Engineer: The target is a clan AA aspartic protease from Sulfolobales, with this sequence: MNSLECFNINEKPMLHVKVTDLKNSVEIDALVDTGFSGWLLLNYEIYKKLNSLELPITRKYRGIIGNVEVYVARANIIIGNLNVDAFIESSPYVEMNLIGREILKRLNICFYRMNKICIM

The starting binder is a nanobody: EVQLVESGGGLVQPGGSLTLSCAASGSTSRIRSMAWYRQAPGKKRELVAGINSRGNTQYMDSVKGRFTISRDNAKNSVYLQMNSLRAEDTAVYYCAALGGRHDDPPVVYWGQGTLVTVSS

This is the structural model for those sequences.
């Protein structure tokens, strides 16, 4: 059975994401970012609400303008029909929500002339 | 700066038990979470167990039910109770502390390590 969900793109390809730690749940929009190799990068204020399972590790990501080091916590992530135990990542400098390749490789995503994004 | 000193390693027979201890000193108010890692010869260092500032614990799958991490905030110490030890648990065990104030980037402090050998 193939279930296709499609959404209009106004400016940026965003998907709705539900993030749950032990007791807390937050729903946010996050940018699909194939240039981010990690999991779910969150605005730091949102991350702090959901980091009850924070790990004693860091992760580093290389970008065009240098390296970013982040805190990491376990969380459950729901996007459309995808339900996965994953990681949320952030640091005080992070002001946006990004969906990285670790999550994207678990989705089938199509872009239609950057007017529409569809997932299944 | 945070200094971590491990103790409690040694030689033990399969099925035996050990308790590892790690005492933190220095800027201990900066510690967000503490953990035990291990590194067997020729292997990458891996997270064994972690405990965060809220007291939530996490374990690698192979040690769940056998190992227990605990924290004594009054002594600035973390412990790893290891029961039902197996040959594959042989490794150098490292204490780690995740530091960082709300607005600072993350930093990880490491102990010197304590050797655990499980052998008949």
């Amino acid at each position: 059975m193939n279930s296709l969900e499609c959404f209009n793109i106004n400016e940026k390809p965003m998907l709705h994401v539900k993030v749950t730690d032990l007791k807390n749940s937050v729903e946010i929009d996050a940018l699909v970012d194939t240039g981010f190799s990690g999991w779910l990068l969150l605005n730091y204020e949102i991350y702090k609400k959901l980091n009850s399972l924070e790990l004693p590790i860091t992760r580093k990501y290389r970008g065009i303008i240098g390296n970013v080091e982040v805190y990491v916590a376990r969380a459950n992530i729901i996007i459309g029909n995808l339900n996965v135990d994953a990681f949320i990542e952030s640091s005080p400098y992070v002001e946006m929500n990004l969906i990285g390749r670790e999550i994207l490789k678990r989705l089938n995503i199509c872009f239609y002339r950057m007017n529409k994004i569809c997932i299944m | 700066e945070v200094q971590l000193v491990e103790s409690g390693g040694g030689l033990v027979q399969p099925g035996g038990s050990l308790t590892l201890s790690c005492a933190a000193s220095g800027s201990t108010s900066r510690i967000r979470s503490m953990a035990w890692y291990r590194q067997a010869p020729g292997k990458k260092r891996e997270l064994v167990a972690g405990i965060n500032s809220r007291g939530n614990t996490q374990y690698m799958d192979s040690v769940k039910g056998r190992f227990t991490i605990s924290r004594d905030n009054a002594k600035n110490s973390v412990y790893l109770q290891m029961n039902s030890l197996r040959a594959e648990d042989t490794a150098v065990y490292y204490c780690a502390a995740l530091g960082g104030r709300h607005d600072d980037p993350p930093v990880v402090y490491w102990g010197q390590g304590t050797l655990v050998t499980v052998s008949s």

How does it sit on the target?

Analyst: The structures and binding outcomes here all come from prediction, not measurement. Numbering runs sequentially along each chain, without an antibody scheme.

The binder's Ala35, Leu47 and Leu98 gather around Pro56 in a target loop, and framework Tyr37 hydrogen-bonds to that proline's backbone. In CDR1, Arg32 forms a salt bridge with target Glu54 and rests on target Tyr71. CDR2 makes hydrogen bonds along target Asn51, Ser52 and Leu53, while CDR3 covers the strand bearing Tyr71.

Engineer: Take Leu98→Met/Pro106→Val, both in CDR3. The leucine touches target Glu54, Pro56 and Tyr71, and the proline lies against target Thr58, Glu69, Val70 and Tyr71. Does this make a better predicted binder?

Analyst: No, a far worse one, so the start remains the incumbent, our best design so far. No reliable pose emerges. Losing leucine's shape or proline's rigidity could spoil the fit, but the two effects can't be separated.

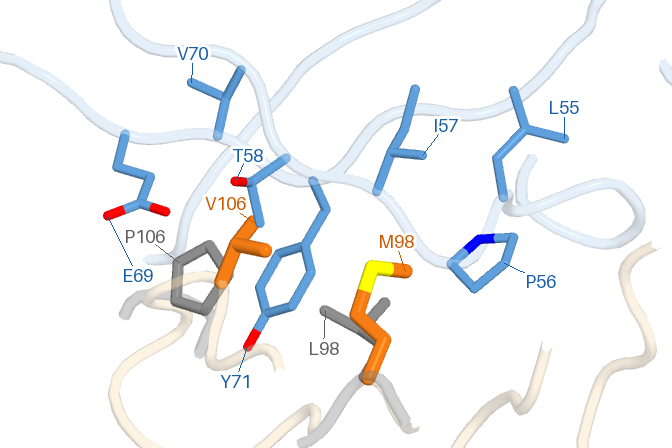
Leu98→Met/Pro106→Val laid onto the earlier pose near target Pro56 and Tyr71, with old side chains gray, new ones orange and target residues blue. Dashes in these pictures mark polar contacts in a single prediction; a bond that most other predictions lack is treated as absent in the text.

Engineer: In which direction does Arg30→Ser/Gln58→Glu push predicted binding? Arg30 in CDR1 has no lasting contact. Gln58 in CDR2 touches target Leu55 and hydrogen-bonds to target Arg74 and the Leu53 backbone.

Analyst: Upward, and both mutations carry forward. Ser30 also has no steady partner, while Glu58 stays against target Leu55 and forms a salt bridge with Arg74. Binder Ser33 now meets target Pro56, although contacts from binder Arg54 to target Asn51 and binder Leu98 to target Glu54 lapse. The new charge pair is a plausible reason, but neither mutation is tested alone.

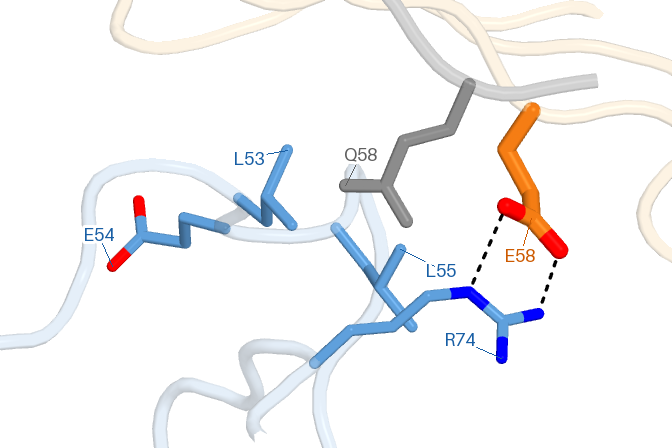
Gln58→Glu with target Leu53, Glu54, Leu55 and Arg74.

Engineer: In CDR2, Arg54 rests on target Ser52, and in CDR3 the backbone of Asp104 hydrogen-bonds to target Tyr71. Is Arg54→Leu/Asp104→Phe predicted to bind less well than the incumbent?

Analyst: Yes, less well. Leu54 only grazes target Ser52, and Phe104 settles against target Ser91 and Pro92. Binder Asp103 also loses a salt bridge with target Lys48, so the added packing may not repay the lost polar contacts.

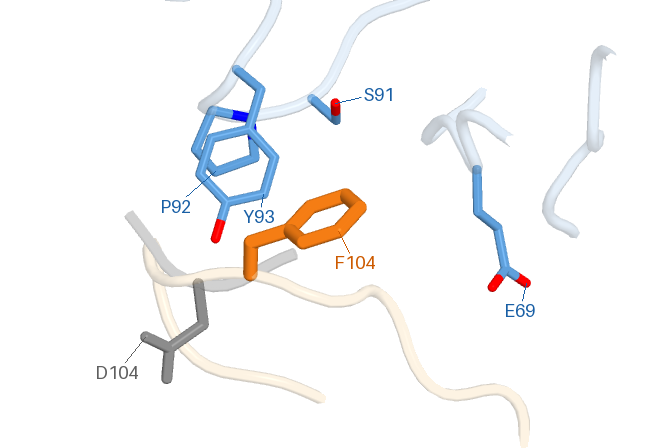
Asp104→Phe with target Glu69, Ser91, Pro92 and Tyr93.

Engineer: Does Asn52→Phe/Asn56→Asp in CDR2 improve predicted binding? Asn52 hydrogen-bonds to the target backbone at Glu54. Asn56 does so at Ser52 and also touches target Leu53.

Analyst: No, it worsens it. Phe52 lies along target Leu53, Glu54 and Leu55, and Asp56 keeps the Leu53 contact, but both hydrogen bonds disappear. This exposed backbone probably prefers amides, which can donate hydrogen bonds as neither new side chain can.

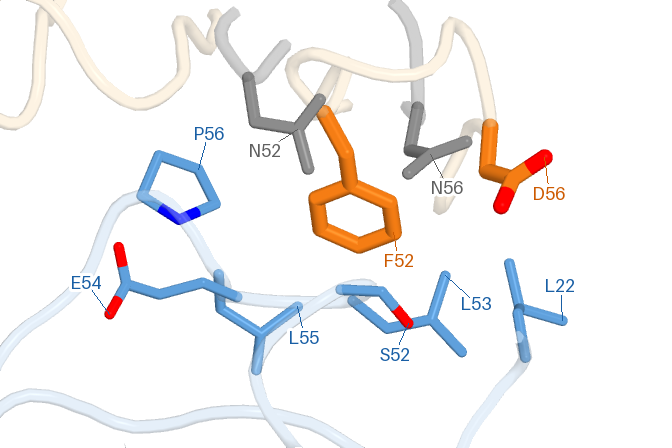
Asn52→Phe/Asn56→Asp beside the target loop from Ser52 to Pro56.

Engineer: Ser33 in CDR1 touches target Pro56. Asp103 in CDR3 meets a target helix, touching Tyr44 and pairing with Lys48 near the like-charged Glu45. Which way does Ser33→Thr/Asp103→Ile move predicted binding?

Analyst: Downward. Thr33 keeps its Pro56 contact and adds a hydrogen bond to the target's Glu54 backbone, but binder Asn52 and Asn56 lose theirs. Ile103 gives up the salt bridge and merely brushes target Pro92 and Tyr93. Either a disturbed CDR2 or the missing charge could be responsible.

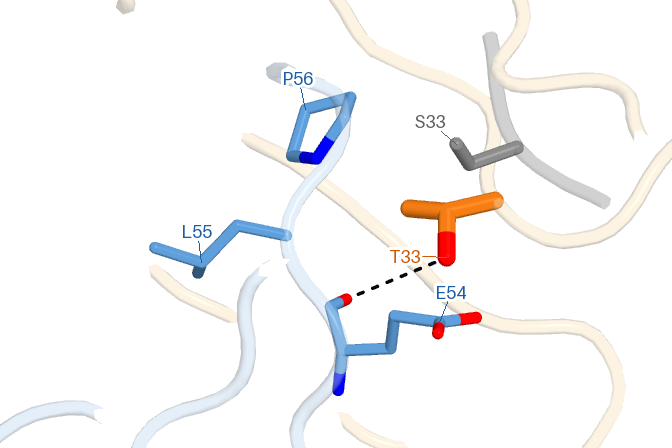
Ser33→Thr with target Glu54, Leu55 and Pro56.

Engineer: Asn52→Tyr/Arg54→Thr changes the CDR2 residues that bond to the target's Glu54 backbone and touch its Ser52. Is binding expected to be weaker than the incumbent's?

Analyst: Yes, weaker. Thr54 still touches target Ser52, and Tyr52 covers target Leu53 through Leu55, but binder positions 52 and 56 lose their hydrogen bonds to the backbone. As with phenylalanine, a ring seems a poor exchange for the amide, though neither ring is tested alone.

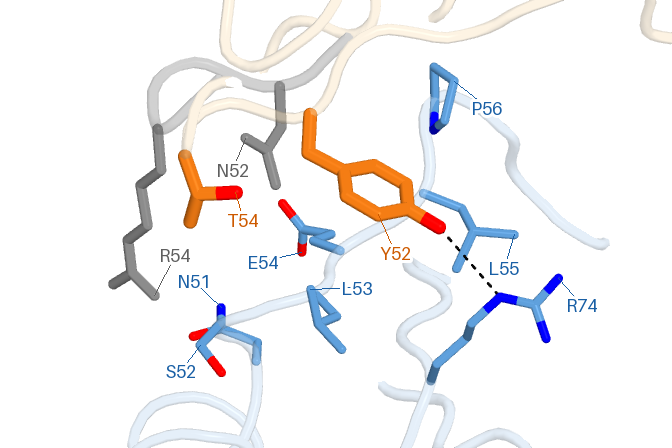
Asn52→Tyr/Arg54→Thr with target Asn51 through Pro56 and Arg74.

Engineer: Binder Arg32 holds target Glu54 and Tyr71, while Gly100 in CDR3 just skims that tyrosine. Does Arg32→Lys/Gly100→Asp make a better predicted binder?

Analyst: No, a much worse one, with no dependable placement on the target. Lysine keeps the charge but lacks the flat guanidinium group that may let arginine engage an acid and a ring together. Aspartate might also strain a loop that relies on glycine.

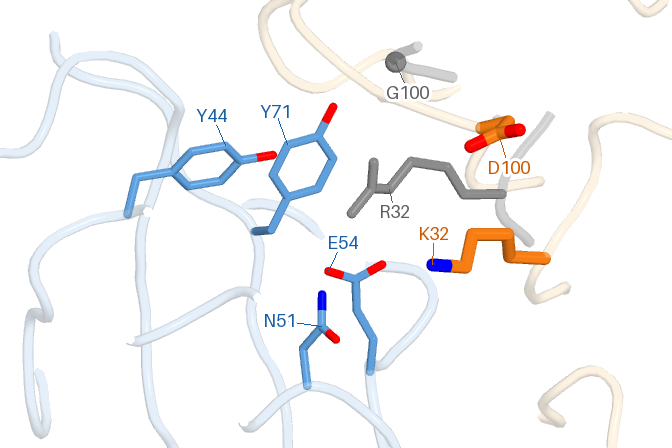
Arg32→Lys/Gly100→Asp with target Tyr44, Asn51, Glu54 and Tyr71.

Engineer: Gly99 in CDR3 also makes only glancing contact with target Tyr71. In which direction does Gly99→Ala push predicted binding?

Analyst: Upward, making this design the incumbent. Ala99 still hardly reaches Tyr71, while binder Pro105 gains contact with target Tyr93. Alanine's own contacts don't explain the gain; its methyl group may steady the loop in a useful shape.

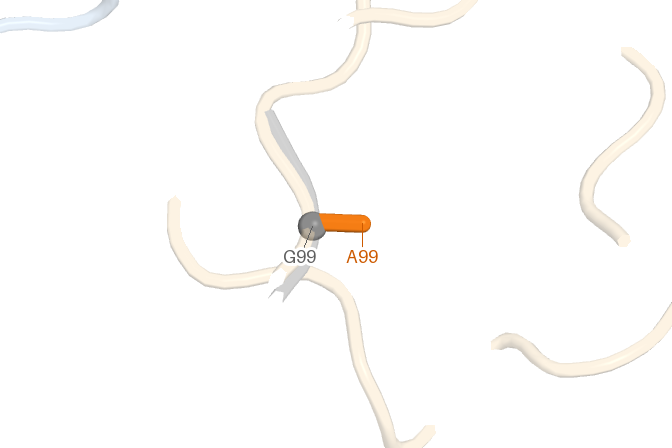
Gly99→Ala, with no target residue close enough to be drawn.

Engineer: Binder Ser33 sits against target Pro56, and Arg101 in CDR3 grazes target Tyr71. Is Ser33→Asn/Arg101→Gln predicted to bind less well than the incumbent?

Analyst: Yes, far less well, and the pose is too uncertain to read contacts from. Asparagine may be too large beside Pro56, although removing the CDR3 arginine could matter too.

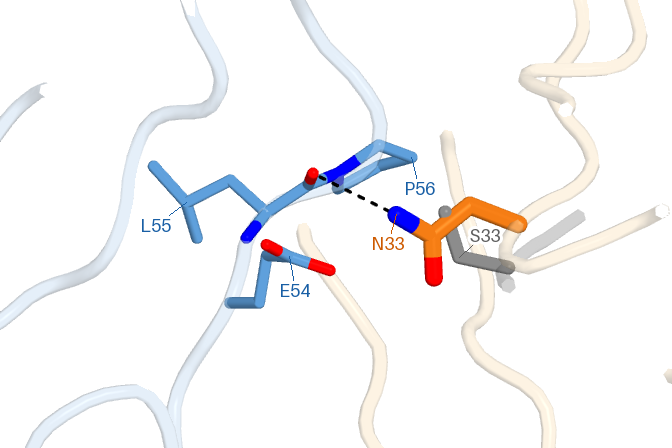
Ser33→Asn with target Glu54, Leu55 and Pro56.

Engineer: Does Arg54→Asp/Asp104→Trp improve predicted binding? Binder Arg54 touches target Ser52 and lies near the like-charged target Lys23. Binder Asp104 has its backbone bond to target Tyr71.

Analyst: No, it falls sharply, with no settled pose. Reversing the charge near Lys23 looks attractive, but any benefit seems outweighed, perhaps by tryptophan's bulk or the loss of arginine's reach.

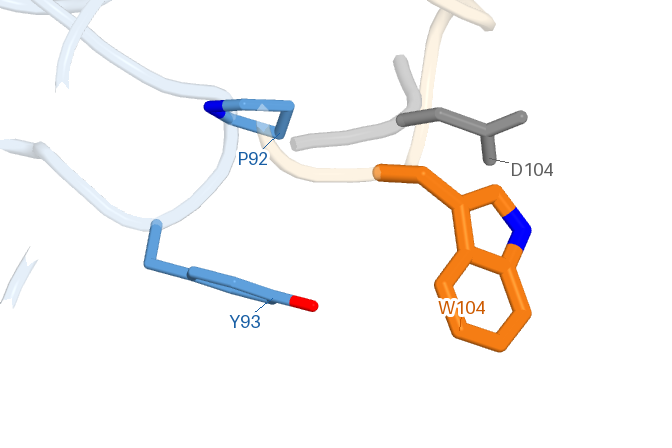
Asp104→Trp with target Pro92 and Tyr93.

Engineer: Where does Ser33→Ile alone send predicted binding, given the serine's contact with target Pro56?

Analyst: Steeply downward, leaving no trustworthy pose. Here the loss belongs to position 33. A branched, nonpolar side chain probably crowds the target loop, which fits the poorer designs containing threonine and asparagine there.

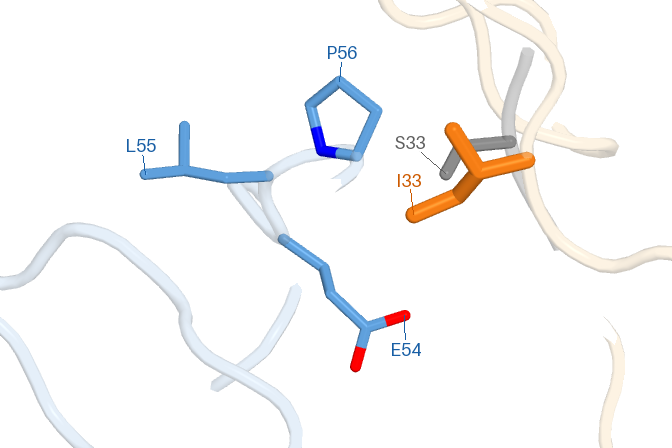
Ser33→Ile with target Glu54, Leu55 and Pro56.

Engineer: Arg32→Lys/Asn56→Asp changes the arginine on target Glu54 and Tyr71, and the asparagine on target Ser52 and Leu53. Is it expected to bind less well than the incumbent?

Analyst: Yes, by a wide margin, and its placement is unresolved. Both designs with Lys32 fare badly, suggesting that positive charge alone is insufficient. Still, Asp56 removes a hydrogen-bond donor and also appears in an earlier losing design.

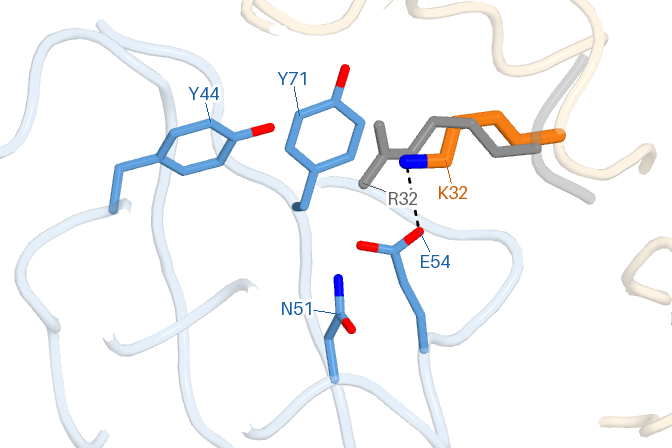
Arg32→Lys with target Tyr44, Asn51, Glu54 and Tyr71.

Engineer: Binder Glu58 touches target Leu55 and pairs with target Arg74, while binder Pro106 covers target Thr58 and Glu69 through Tyr71. Does Glu58→Asn/Pro106→Ser make a better predicted binder?

Analyst: No, a far worse one, without a credible pose. It removes both a charge partner and a rigid ring that fits against the strand, and either loss might be enough.

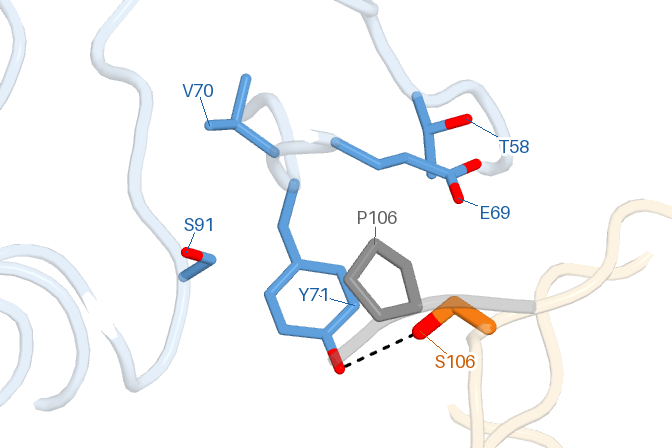
Pro106→Ser with target Thr58, Glu69, Val70 and Tyr71.

Engineer: Binder Leu98 lies against target Pro56 and Tyr71. In which direction does Leu98→Phe push predicted binding?

Analyst: Far downward, and no convincing complex emerges. Both side chains are hydrophobic, so the likely problem is shape: a broad, rigid ring may not fit where leucine does.

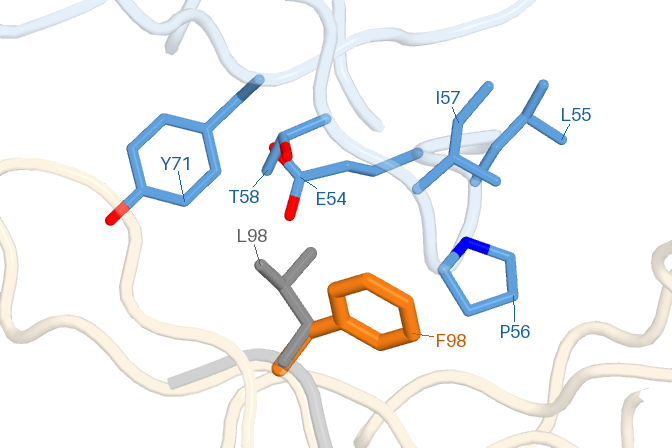
Leu98→Phe with target Glu54 through Thr58 and Tyr71.

Engineer: In CDR3, Arg101 skims target Tyr71, and Asp103 pairs with target Lys48 near Glu45. Is Arg101→Phe/Asp103→Glu predicted to bind less well than the incumbent?

Analyst: Yes, less well. Phe101 gets no firmer hold on Tyr71, and Glu103 loses the salt bridge, only brushing target Pro92. The acid's placement may matter as much as its charge, though the phenylalanine could share the blame.

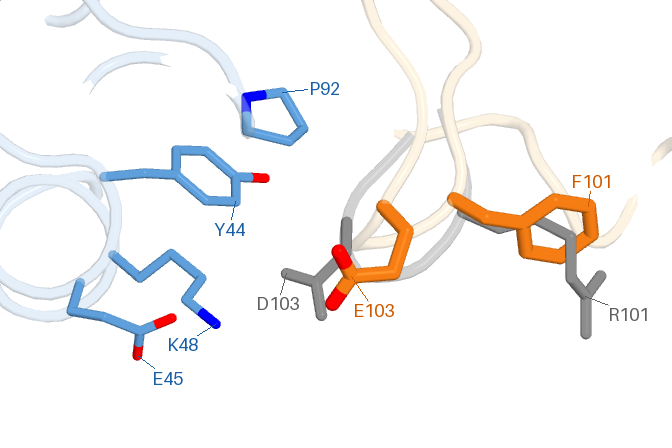
Arg101→Phe/Asp103→Glu with target Tyr44, Glu45, Lys48 and Pro92.

Engineer: Does Arg32→Leu/Ser33→Met improve predicted binding? These CDR1 residues supply the salt bridge to target Glu54 and contacts with target Tyr71 and Pro56.

Analyst: No, it is much worse, and the binder has no well-defined position. Leucine cannot pair with the acid, and methionine probably overfills the space beside the proline.

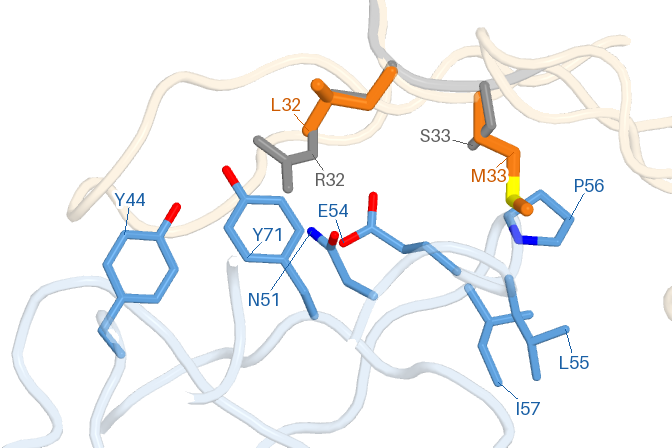
Arg32→Leu/Ser33→Met laid onto the earlier pose near target Glu54, Pro56 and Tyr71.

Engineer: Binder Gly100 has only its faint contact with target Tyr71. Which way does Gly100→Ala move predicted binding?

Analyst: Sharply downward. Ala100 touches Tyr71 just as lightly, but contacts shift elsewhere. Binder Tyr37 and Leu47 let go of target Pro56, and binder Asn52 loses a hydrogen bond to the target's Ser52 backbone. Binder Leu47 and Leu98 now meet target Ile57 and Thr58, respectively. Glycine may permit a loop shape that keeps the whole interface aligned.

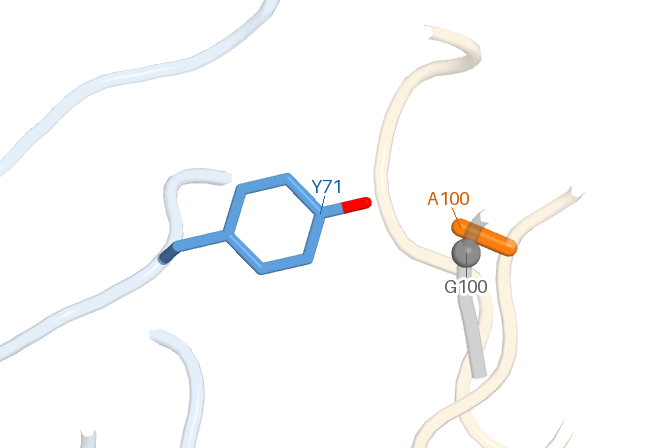
Gly100→Ala with target Tyr71.

Engineer: In CDR3, His102 scarcely reaches target Lys48, and Pro105 rests on target Tyr93. Is His102→Asp/Pro105→Gln predicted to bind less well than the incumbent?

Analyst: No, it is predicted to bind better, and both mutations are kept. Asp102 nestles against the target helix, hydrogen-bonding to Tyr44 and forming a salt bridge with Lys48, while Gln105 retains the Tyr93 contact. Binder Asp103 loses both its Lys48 pairing and its closeness to target Glu45, and binder Asp104 loses its backbone bond to target Tyr71. An acid at 102 may reach the lysine with less repulsion, but its contribution can't be separated from that of Gln105.

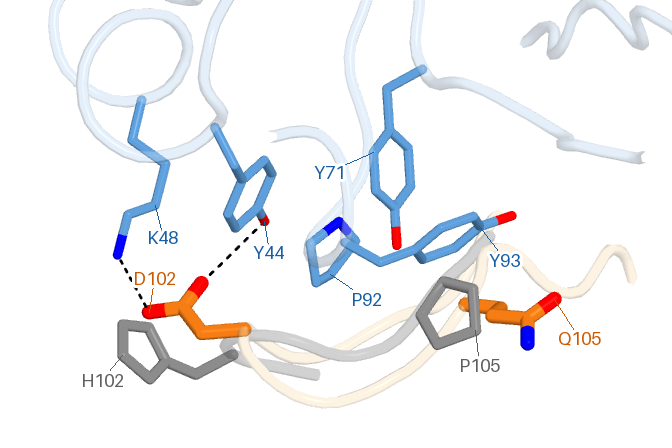
His102→Asp/Pro105→Gln with target Tyr44, Lys48, Tyr71, Pro92 and Tyr93.

Engineer: Which design is best overall?

Analyst: That one, carrying Arg30→Ser/Gln58→Glu/Gly99→Ala/His102→Asp/Pro105→Gln. It is predicted to bind far better than the start, with a confidently modelled interface. Its sequence is: EVQLVESGGGLVQPGGSLTLSCAASGSTSSIRSMAWYRQAPGKKRELVAGINSRGNTEYMDSVKGRFTISRDNAKNSVYLQMNSLRAEDTAVYYCAALAGRDDDQPVVYWGQGTLVTVSS

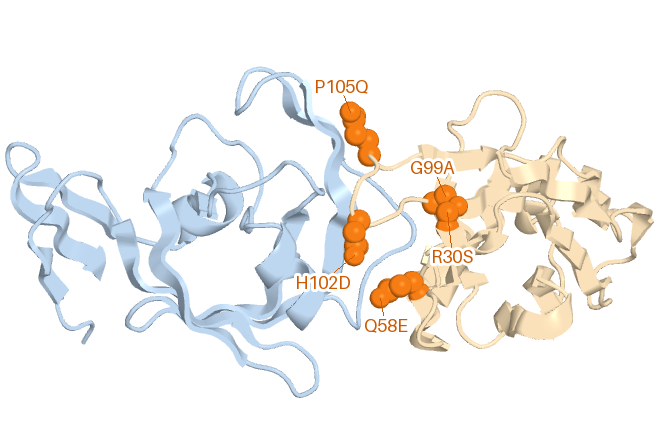
The whole final complex, with the target pale blue, the binder pale orange and side chains that differ from the start as orange spheres.

Engineer: So what does this target want from a binder?

Analyst: The predictions favor a close fit around target Pro56 and Tyr71. On the binder, that means small residues at 33 and 35, Tyr37 bonding to the backbone, leucines at 47 and 98, and proline at 106 against the strand. They also favor asparagines at binder positions 52 and 56 for the exposed loop backbone, and well-placed charges: Arg32 for target Glu54, Glu58 for target Arg74 and Asp102 for target Lys48. Several of these preferences rest on paired mutations or on contacts alone.

Single mutations give the firmest advice: prefer alanine at binder position 99, keep glycine at 100, and avoid isoleucine at 33 and phenylalanine at 98. More tentatively, avoid trading hydrogen bonds or salt bridges for hydrophobic bulk, and don't assume that a residue of the same charge will do the same job.